Scientist: The target is an X8 domain-containing protein from the 50 kb inversion clade.

Target sequence: MAKSTSSLVFLFIFPLLLSCNNLGRNVKFAYGLEAQKSWCVAKPSSSDSTLENNIQYACSILGDCKMIQPGGSCFDPNNLLNHASVVMNQYYAFSGGNGWNCYFAGSGLIAVSDPSYDNCKYA

Starting nanobody, numbered sequentially along the chain: QVQLVETGGGLVQPGGSLKLSCAASGSISSISLMGWYRQAPGKQRELVATMWRLGFTDSEDSVKGRFTISRDNAKNTVYLQMNSLKPEDTAVYYCNALNLRGDADDYWGQGTQVTVSS

Computed backbone of the complex, before any changes:
């Protein structure tokens, strides 16, 4: 038994802090709970050749890029910037969503707002 | 402008094979993706197999292992080798070419009929 009321109060306060907010927030919480969902999109200034290379690289790793082809939910609008952003993000999410997964030779841009539109859902 | 002409369709028995060809002409150097779609009566057109300029391929699950897409860049031609054909493969097969550079555009052939029937 704790020797004093202070010890009992400390035990109750300490578990609440661990379970609710303070210690978990300071160390593990910042690691887990403050992780904000993010997406990878192509920088609008990227060249056509860079965007096409990004598409073909990401698709070769993903093994499936039918979503940016005719009939796919992300085909429209039919342009490089849109198609590259979709597959770069798919690669980013598939690879674990780390900053380096959005590098793409400096052409990737991290977004914190969901870039999904119509039937095109970014992973 | 790009023109696409499909050949190689026809009537074949179940288990048979056909090879489709799609010859591209015109401004083809910027084409990023070429391939095959099909449309059966009363169904929507669906992707069969496509090949990206750098060689990566996509295909519909039901044709994997049976259909092989290939390309001859010197002839500006993409091929679809169709093996182990089934009645459900009966459709009009369309060639598609996709240009993603500059003013992006997509091009379609006139289609070639494939009928798998005993």

Colleague: The structures and shifts in binding discussed here are all computed, with none measured.

Scientist: What happens when the nanobody takes methionine in place of Leu54, tyrosine in place of Asp58 and proline in place of Ser59?

Colleague: That variant ranks far lower, so the starting nanobody remains the working design. These CDR2 residues lose their hydrogen bonds to the target's Gln56, Cys65, Lys66 and Gln69, and proline has no backbone NH to donate. Those losses probably matter, though no single change can be blamed.

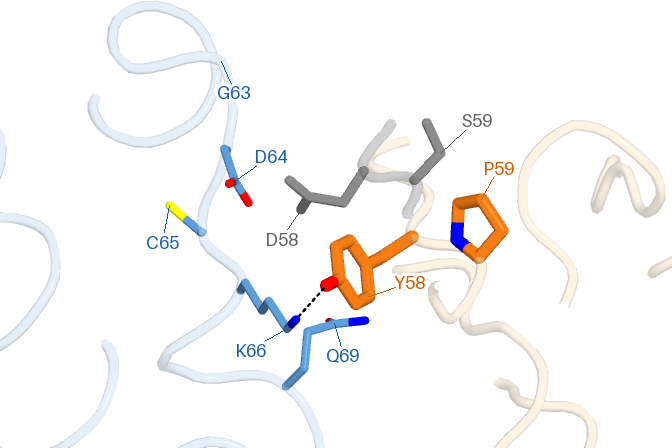
Tyrosine in place of Asp58 and proline in place of Ser59 near the target's Cys65, Lys66 and Gln69, with old side chains gray, new ones orange and target residues blue. Dashes in these pictures mark polar contacts in a single prediction; the text counts only contacts that most of the models share.

Scientist: And serine in place of Ala104, in CDR3?

Colleague: The ranking is about level, and alanine stays. Both rest against the target's Asn78. Serine adds a hydrogen bond to its backbone, which may only replace one made with water.

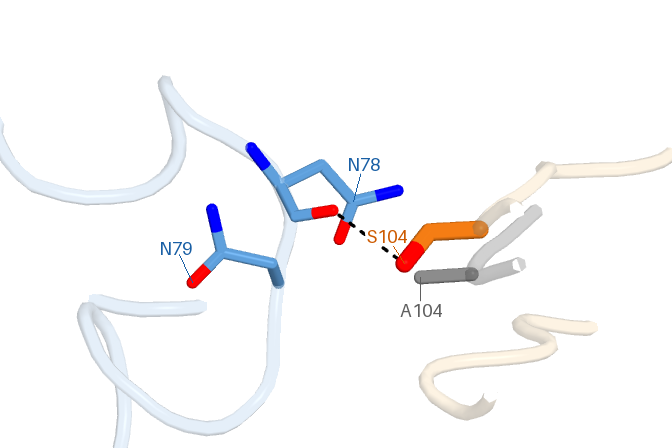
Serine in place of Ala104 beside the target's Asn78 and Asn79.

Scientist: What about glutamate in place of Phe56, in CDR2?

Colleague: It comes out far behind in the prediction, with no reliable placement on the target. Phenylalanine covers the target's Cys59, Ser60 and Gly63. Glutamate presumably suits that uncharged patch poorly, especially with the target's acidic Asp64 nearby.

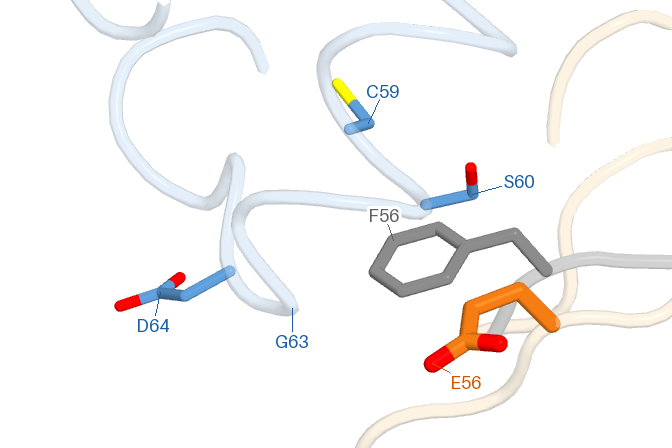
Glutamate in place of Phe56, with the target's Cys59, Ser60, Gly63 and Asp64.

Scientist: How does threonine in place of Ser32 fare, in CDR1?

Colleague: It ranks higher and joins the working design. Serine hydrogen-bonds to the target's Glu52, whereas threonine, with its extra methyl group, leans against it. The nanobody's Leu54 now touches Glu52 too, and its Leu98 reaches the target's Pro70, suggesting a snugger fit.

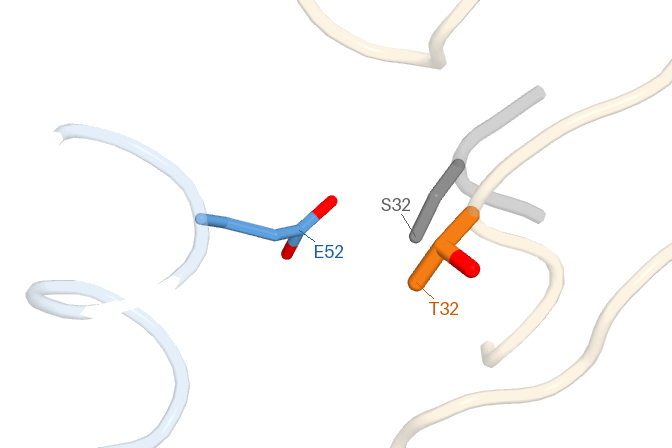
Threonine in place of Ser32 next to the target's Glu52.

Scientist: What does valine in place of Phe56 do?

Colleague: The variant ranks lower. Valine keeps the backbone hydrogen bond this position now makes to the target's Gln56 and still meets Cys59 and Ser60. It no longer reaches Gly63, so it may cover too little of the patch.

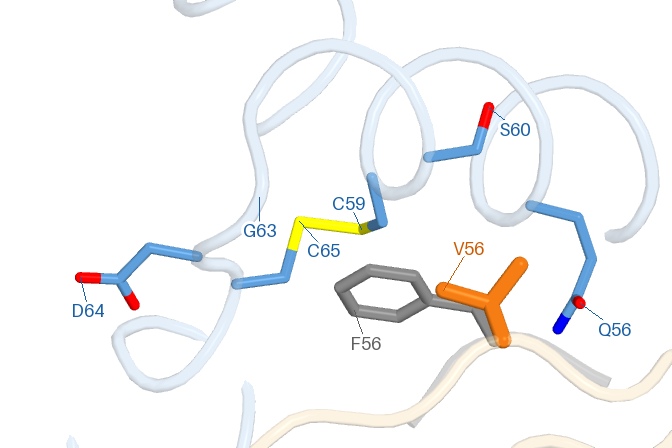
Valine in place of Phe56, with the target's Gln56, Cys59, Ser60 and Gly63.

Scientist: And leucine in place of Phe56?

Colleague: Leucine comes out behind in the prediction too. It touches the target's Cys59 and Ser60 but loses Gly63 and the bond to Gln56. Glycine leaves backbone exposed, and a flat ring plausibly lies against that better than a branched chain.

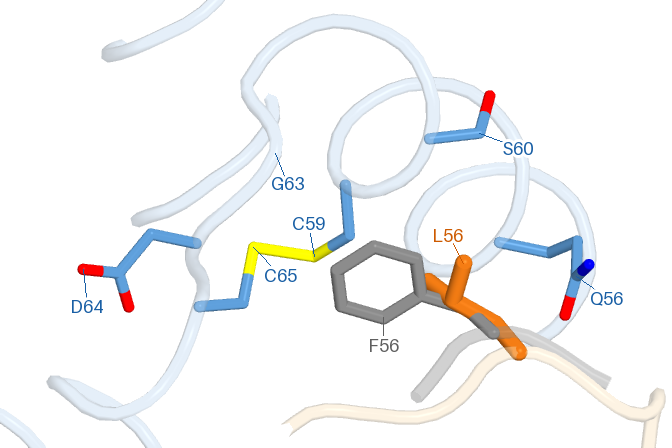
Leucine in place of Phe56 near the target's Cys59, Ser60 and Gly63.

Scientist: Suppose asparagine goes in place of Leu54?

Colleague: That ranks lower. Leucine lies across the target's Glu52, Asn53 and Gln56, on a helix. Asparagine hydrogen-bonds to Gln56 but leaves the other two, and the new bonds apparently fail to repay the lost coverage.

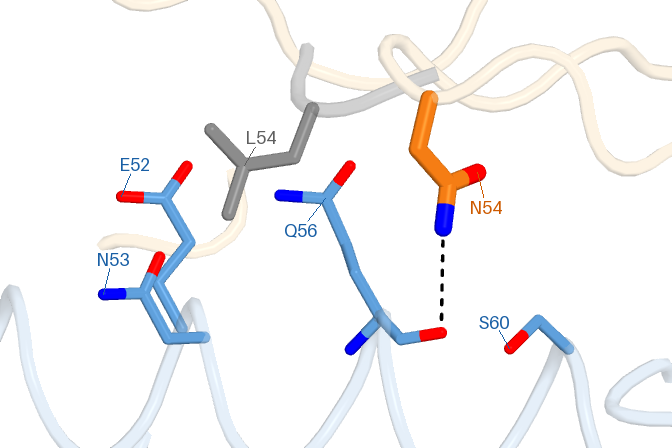
Asparagine in place of Leu54, with the target's Glu52, Asn53 and Gln56.

Scientist: What of tyrosine in place of Leu98, in CDR3?

Colleague: The prediction puts it behind. Leucine touches the target's Pro70 and Phe75; tyrosine keeps Phe75 and hydrogen-bonds to Asn78 but loses Pro70. The nanobody's Trp52 also leaves the target's Ile68 and Gln69, so the larger ring may unsettle the wider fit.

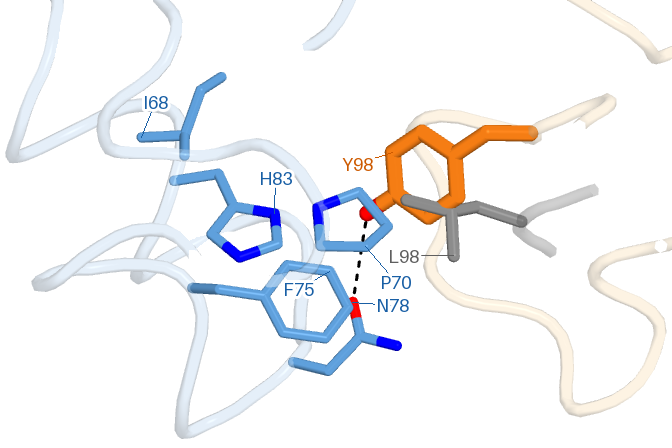
Tyrosine in place of Leu98 among the target's Pro70, Phe75 and Asn78.

Scientist: And phenylalanine in place of Leu33, in CDR1?

Colleague: It ranks lower. The ring keeps leucine's contact with the target's Gln69 and adds Pro70. However, the nanobody's framework Tyr37 loses its hold on Pro70, including a hydrogen bond, and Leu47 leaves the target's Lys66. The added bulk seems to displace useful neighbours.

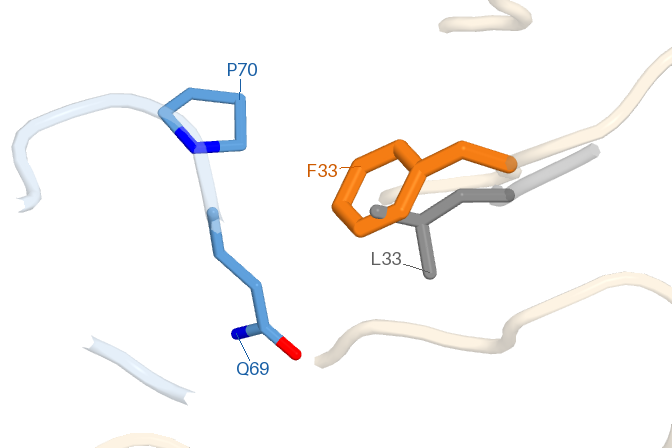
Phenylalanine in place of Leu33 by the target's Gln69 and Pro70.

Scientist: What follows from phenylalanine in place of Trp52, in CDR2?

Colleague: This one comes out ahead in the prediction and is carried forward. Both rings sit against the target's Ile55, Ile68 and Gln69, a largely hydrophobic site. The smaller ring may let the loop settle, since the nanobody's Gly55 and Asp58 gain hydrogen bonds to the target's Gln56 and Lys66, respectively.

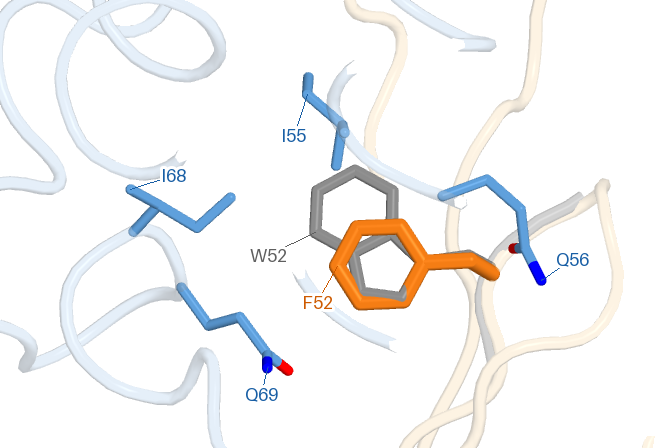
Phenylalanine in place of Trp52, with the target's Ile55, Ile68 and Gln69.

Scientist: How about arginine in place of Ser59?

Colleague: The ranking hardly moves, and serine stays. Either residue hydrogen-bonds to the target's Lys66 through its own backbone, which probably explains why the side chain matters little.

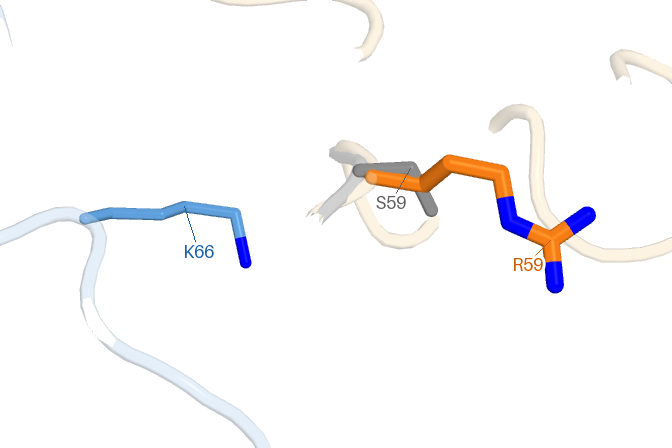
Arginine in place of Ser59 beside the target's Lys66.

Scientist: And isoleucine in place of Leu98?

Colleague: It ranks about the same and is not kept. Similar in size and just as nonpolar, it preserves the contacts with the target's Pro70 and Phe75.

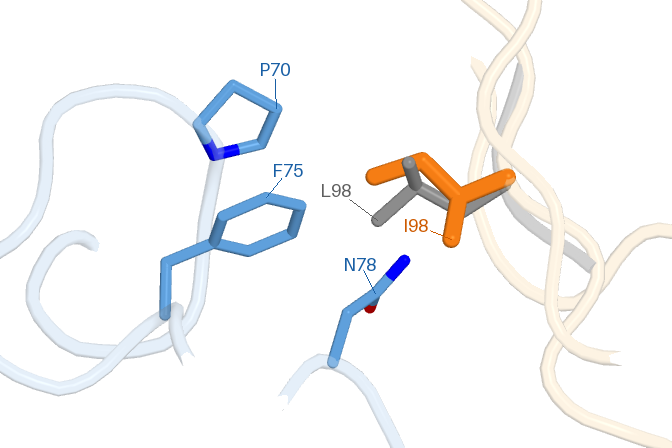
Isoleucine in place of Leu98 near the target's Pro70 and Phe75.

Scientist: What about isoleucine in place of Leu54?

Colleague: Here the variant ranks far lower. Of the target's Glu52, Asn53 and Gln56, isoleucine touches only Gln56. The nanobody's Phe52 also leaves the target's Ile68, and Gly55 loses its hydrogen bond. Branching next to the backbone may distort this loop.

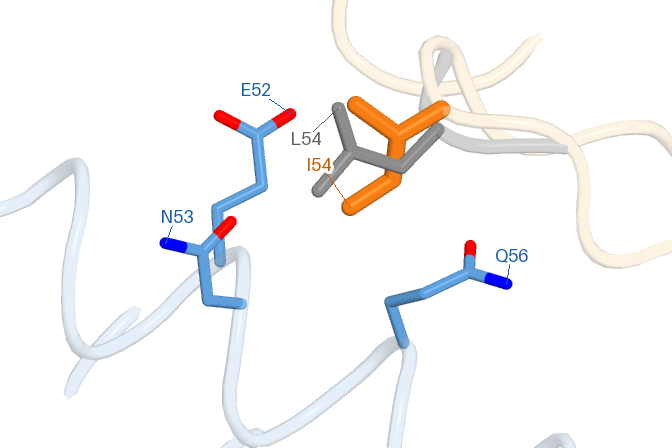
Isoleucine in place of Leu54, with the target's Glu52, Asn53 and Gln56.

Scientist: Take histidine in place of Thr32, lysine in place of Leu54 and valine in place of Phe56 together.

Colleague: They come out far behind in the prediction. Histidine gains a hydrogen bond to the target's Glu52, and lysine to Asn53 and Gln56. Yet valine misses Gly63, and the nanobody's Phe52 slides off the target's Ile68 and Gln69. Valine alone ranked lower earlier, so it probably contributes, but the others' shares are unknown.

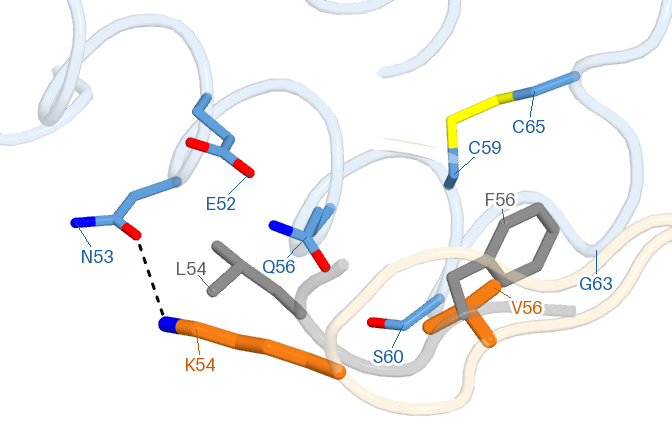
Valine in place of Phe56 and lysine in place of Leu54, with the target's Asn53, Gln56, Cys59 and Ser60.

Scientist: And in CDR3, asparagine in place of Leu98, histidine in place of Ala104 and arginine in place of Asp105?

Colleague: The combination ranks higher, and all three enter the working design. Asparagine trades contact with the target's Pro70 and Phe75 for a hydrogen bond to Asn78. Histidine also bonds to Asn78, through its backbone, while arginine, like the aspartate, only grazes it. The nanobody's Asp106 now meets the target's Phe75. This polar arrangement may suit the loop, but no change can be credited alone.

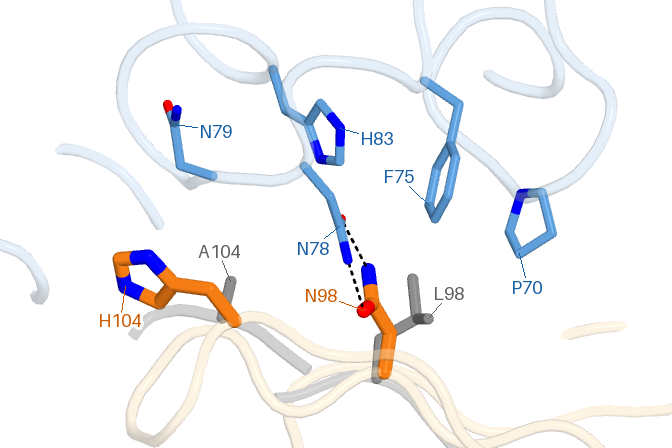
Asparagine in place of Leu98 and histidine in place of Ala104, with the target's Pro70, Phe75 and Asn78.

Scientist: What about tryptophan in place of Asp58, aspartate in place of Asn98 and tyrosine in place of Asp106?

Colleague: That variant ranks far lower, and its position on the target becomes uncertain. Asp58 had formed a salt bridge with the target's Lys66 and hydrogen bonds to Cys65, Lys66 and Gln69, a network tryptophan is unlikely to reproduce. The CDR3 changes, at residues that touched the target's Asn78 and Phe75, could also be responsible.

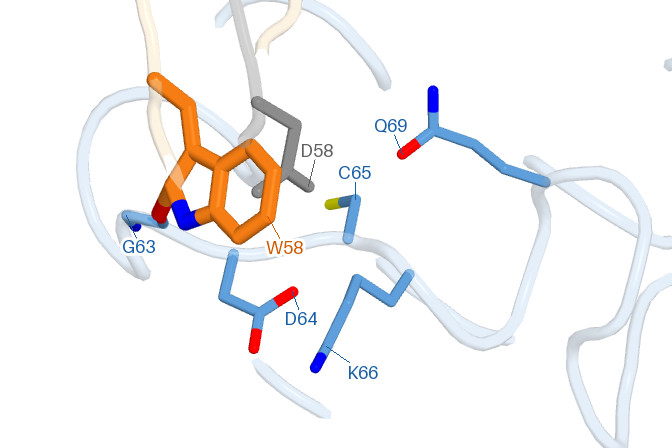
Tryptophan in place of Asp58 near the target's Cys65, Lys66 and Gln69.

Scientist: And isoleucine in place of Phe56?

Colleague: It falls far behind in the prediction, without a dependable bound structure. Losing the ring over the target's Cys59, Ser60 and Gly63 is again the likely cause, though the contacts do not explain why the drop exceeds valine's or leucine's.

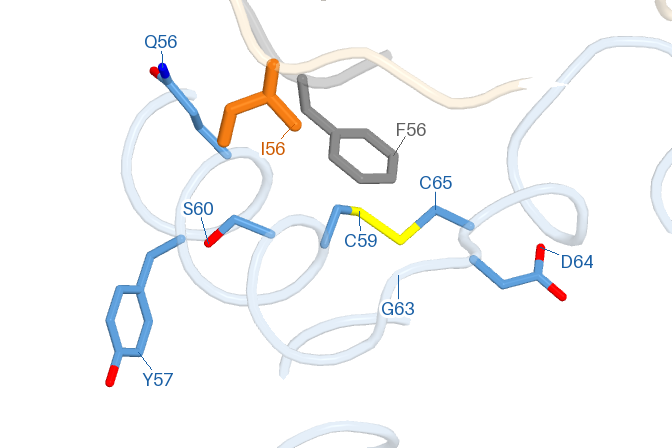
Isoleucine in place of Phe56, with the target's Cys59, Ser60 and Gly63.

Scientist: How does glutamine in place of Asp106 compare?

Colleague: It ranks roughly level, so aspartate stays. Glutamine keeps the target's Phe75 and reaches Pro70, while the nanobody's Trp108 loses Pro70, perhaps an even exchange.

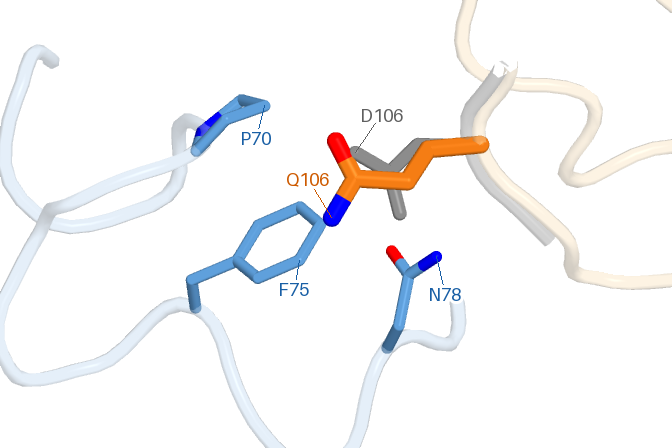
Glutamine in place of Asp106 beside the target's Pro70 and Phe75.

Scientist: Which design is best overall?

Colleague: The working design with Thr32, Phe52, Asn98, His104 and Arg105. It ranks far higher than the start, and its interface is predicted with confidence.

Final sequence: QVQLVETGGGLVQPGGSLKLSCAASGSISSITLMGWYRQAPGKQRELVATMFRLGFTDSEDSVKGRFTISRDNAKNTVYLQMNSLKPEDTAVYYCNANNLRGDHRDYWGQGTQVTVSS

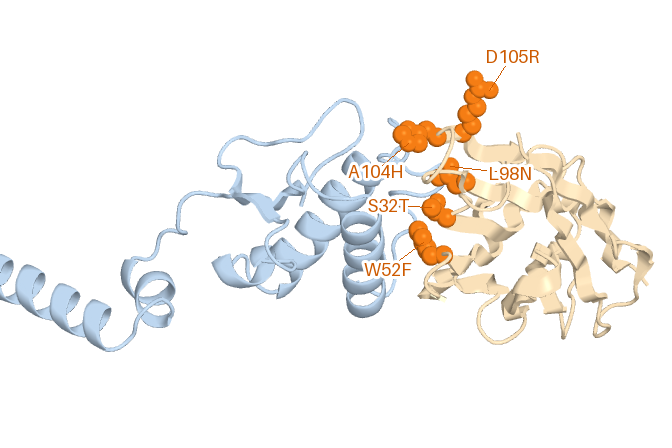
The final complex, with the target pale blue, the nanobody pale orange and side chains differing from the start as orange spheres.

Scientist: So what does this target want from a binder?

Colleague: The predictions favor well-fitted side chains in CDR2: phenylalanine at 52 against the target's Ile55 and Ile68, leucine at 54 across Glu52, Asn53 and Gln56, and phenylalanine at 56 over Cys59, Ser60 and Gly63. The nanobody's Asp58 and the backbone of Ser59 bond around the target's Lys66, and its Arg53 and Arg101 form salt bridges with the target's Glu52, though those arginines were never varied.

They also favor threonine at nanobody position 32 and, as a set, the CDR3 changes that bond to the target's Asn78. They disfavor large rings at 33 and 98, isoleucine or asparagine at 54, and aliphatic or acidic side chains at 56. Above all, avoid buying a new hydrogen bond at the cost of a close fit across the CDR2 site.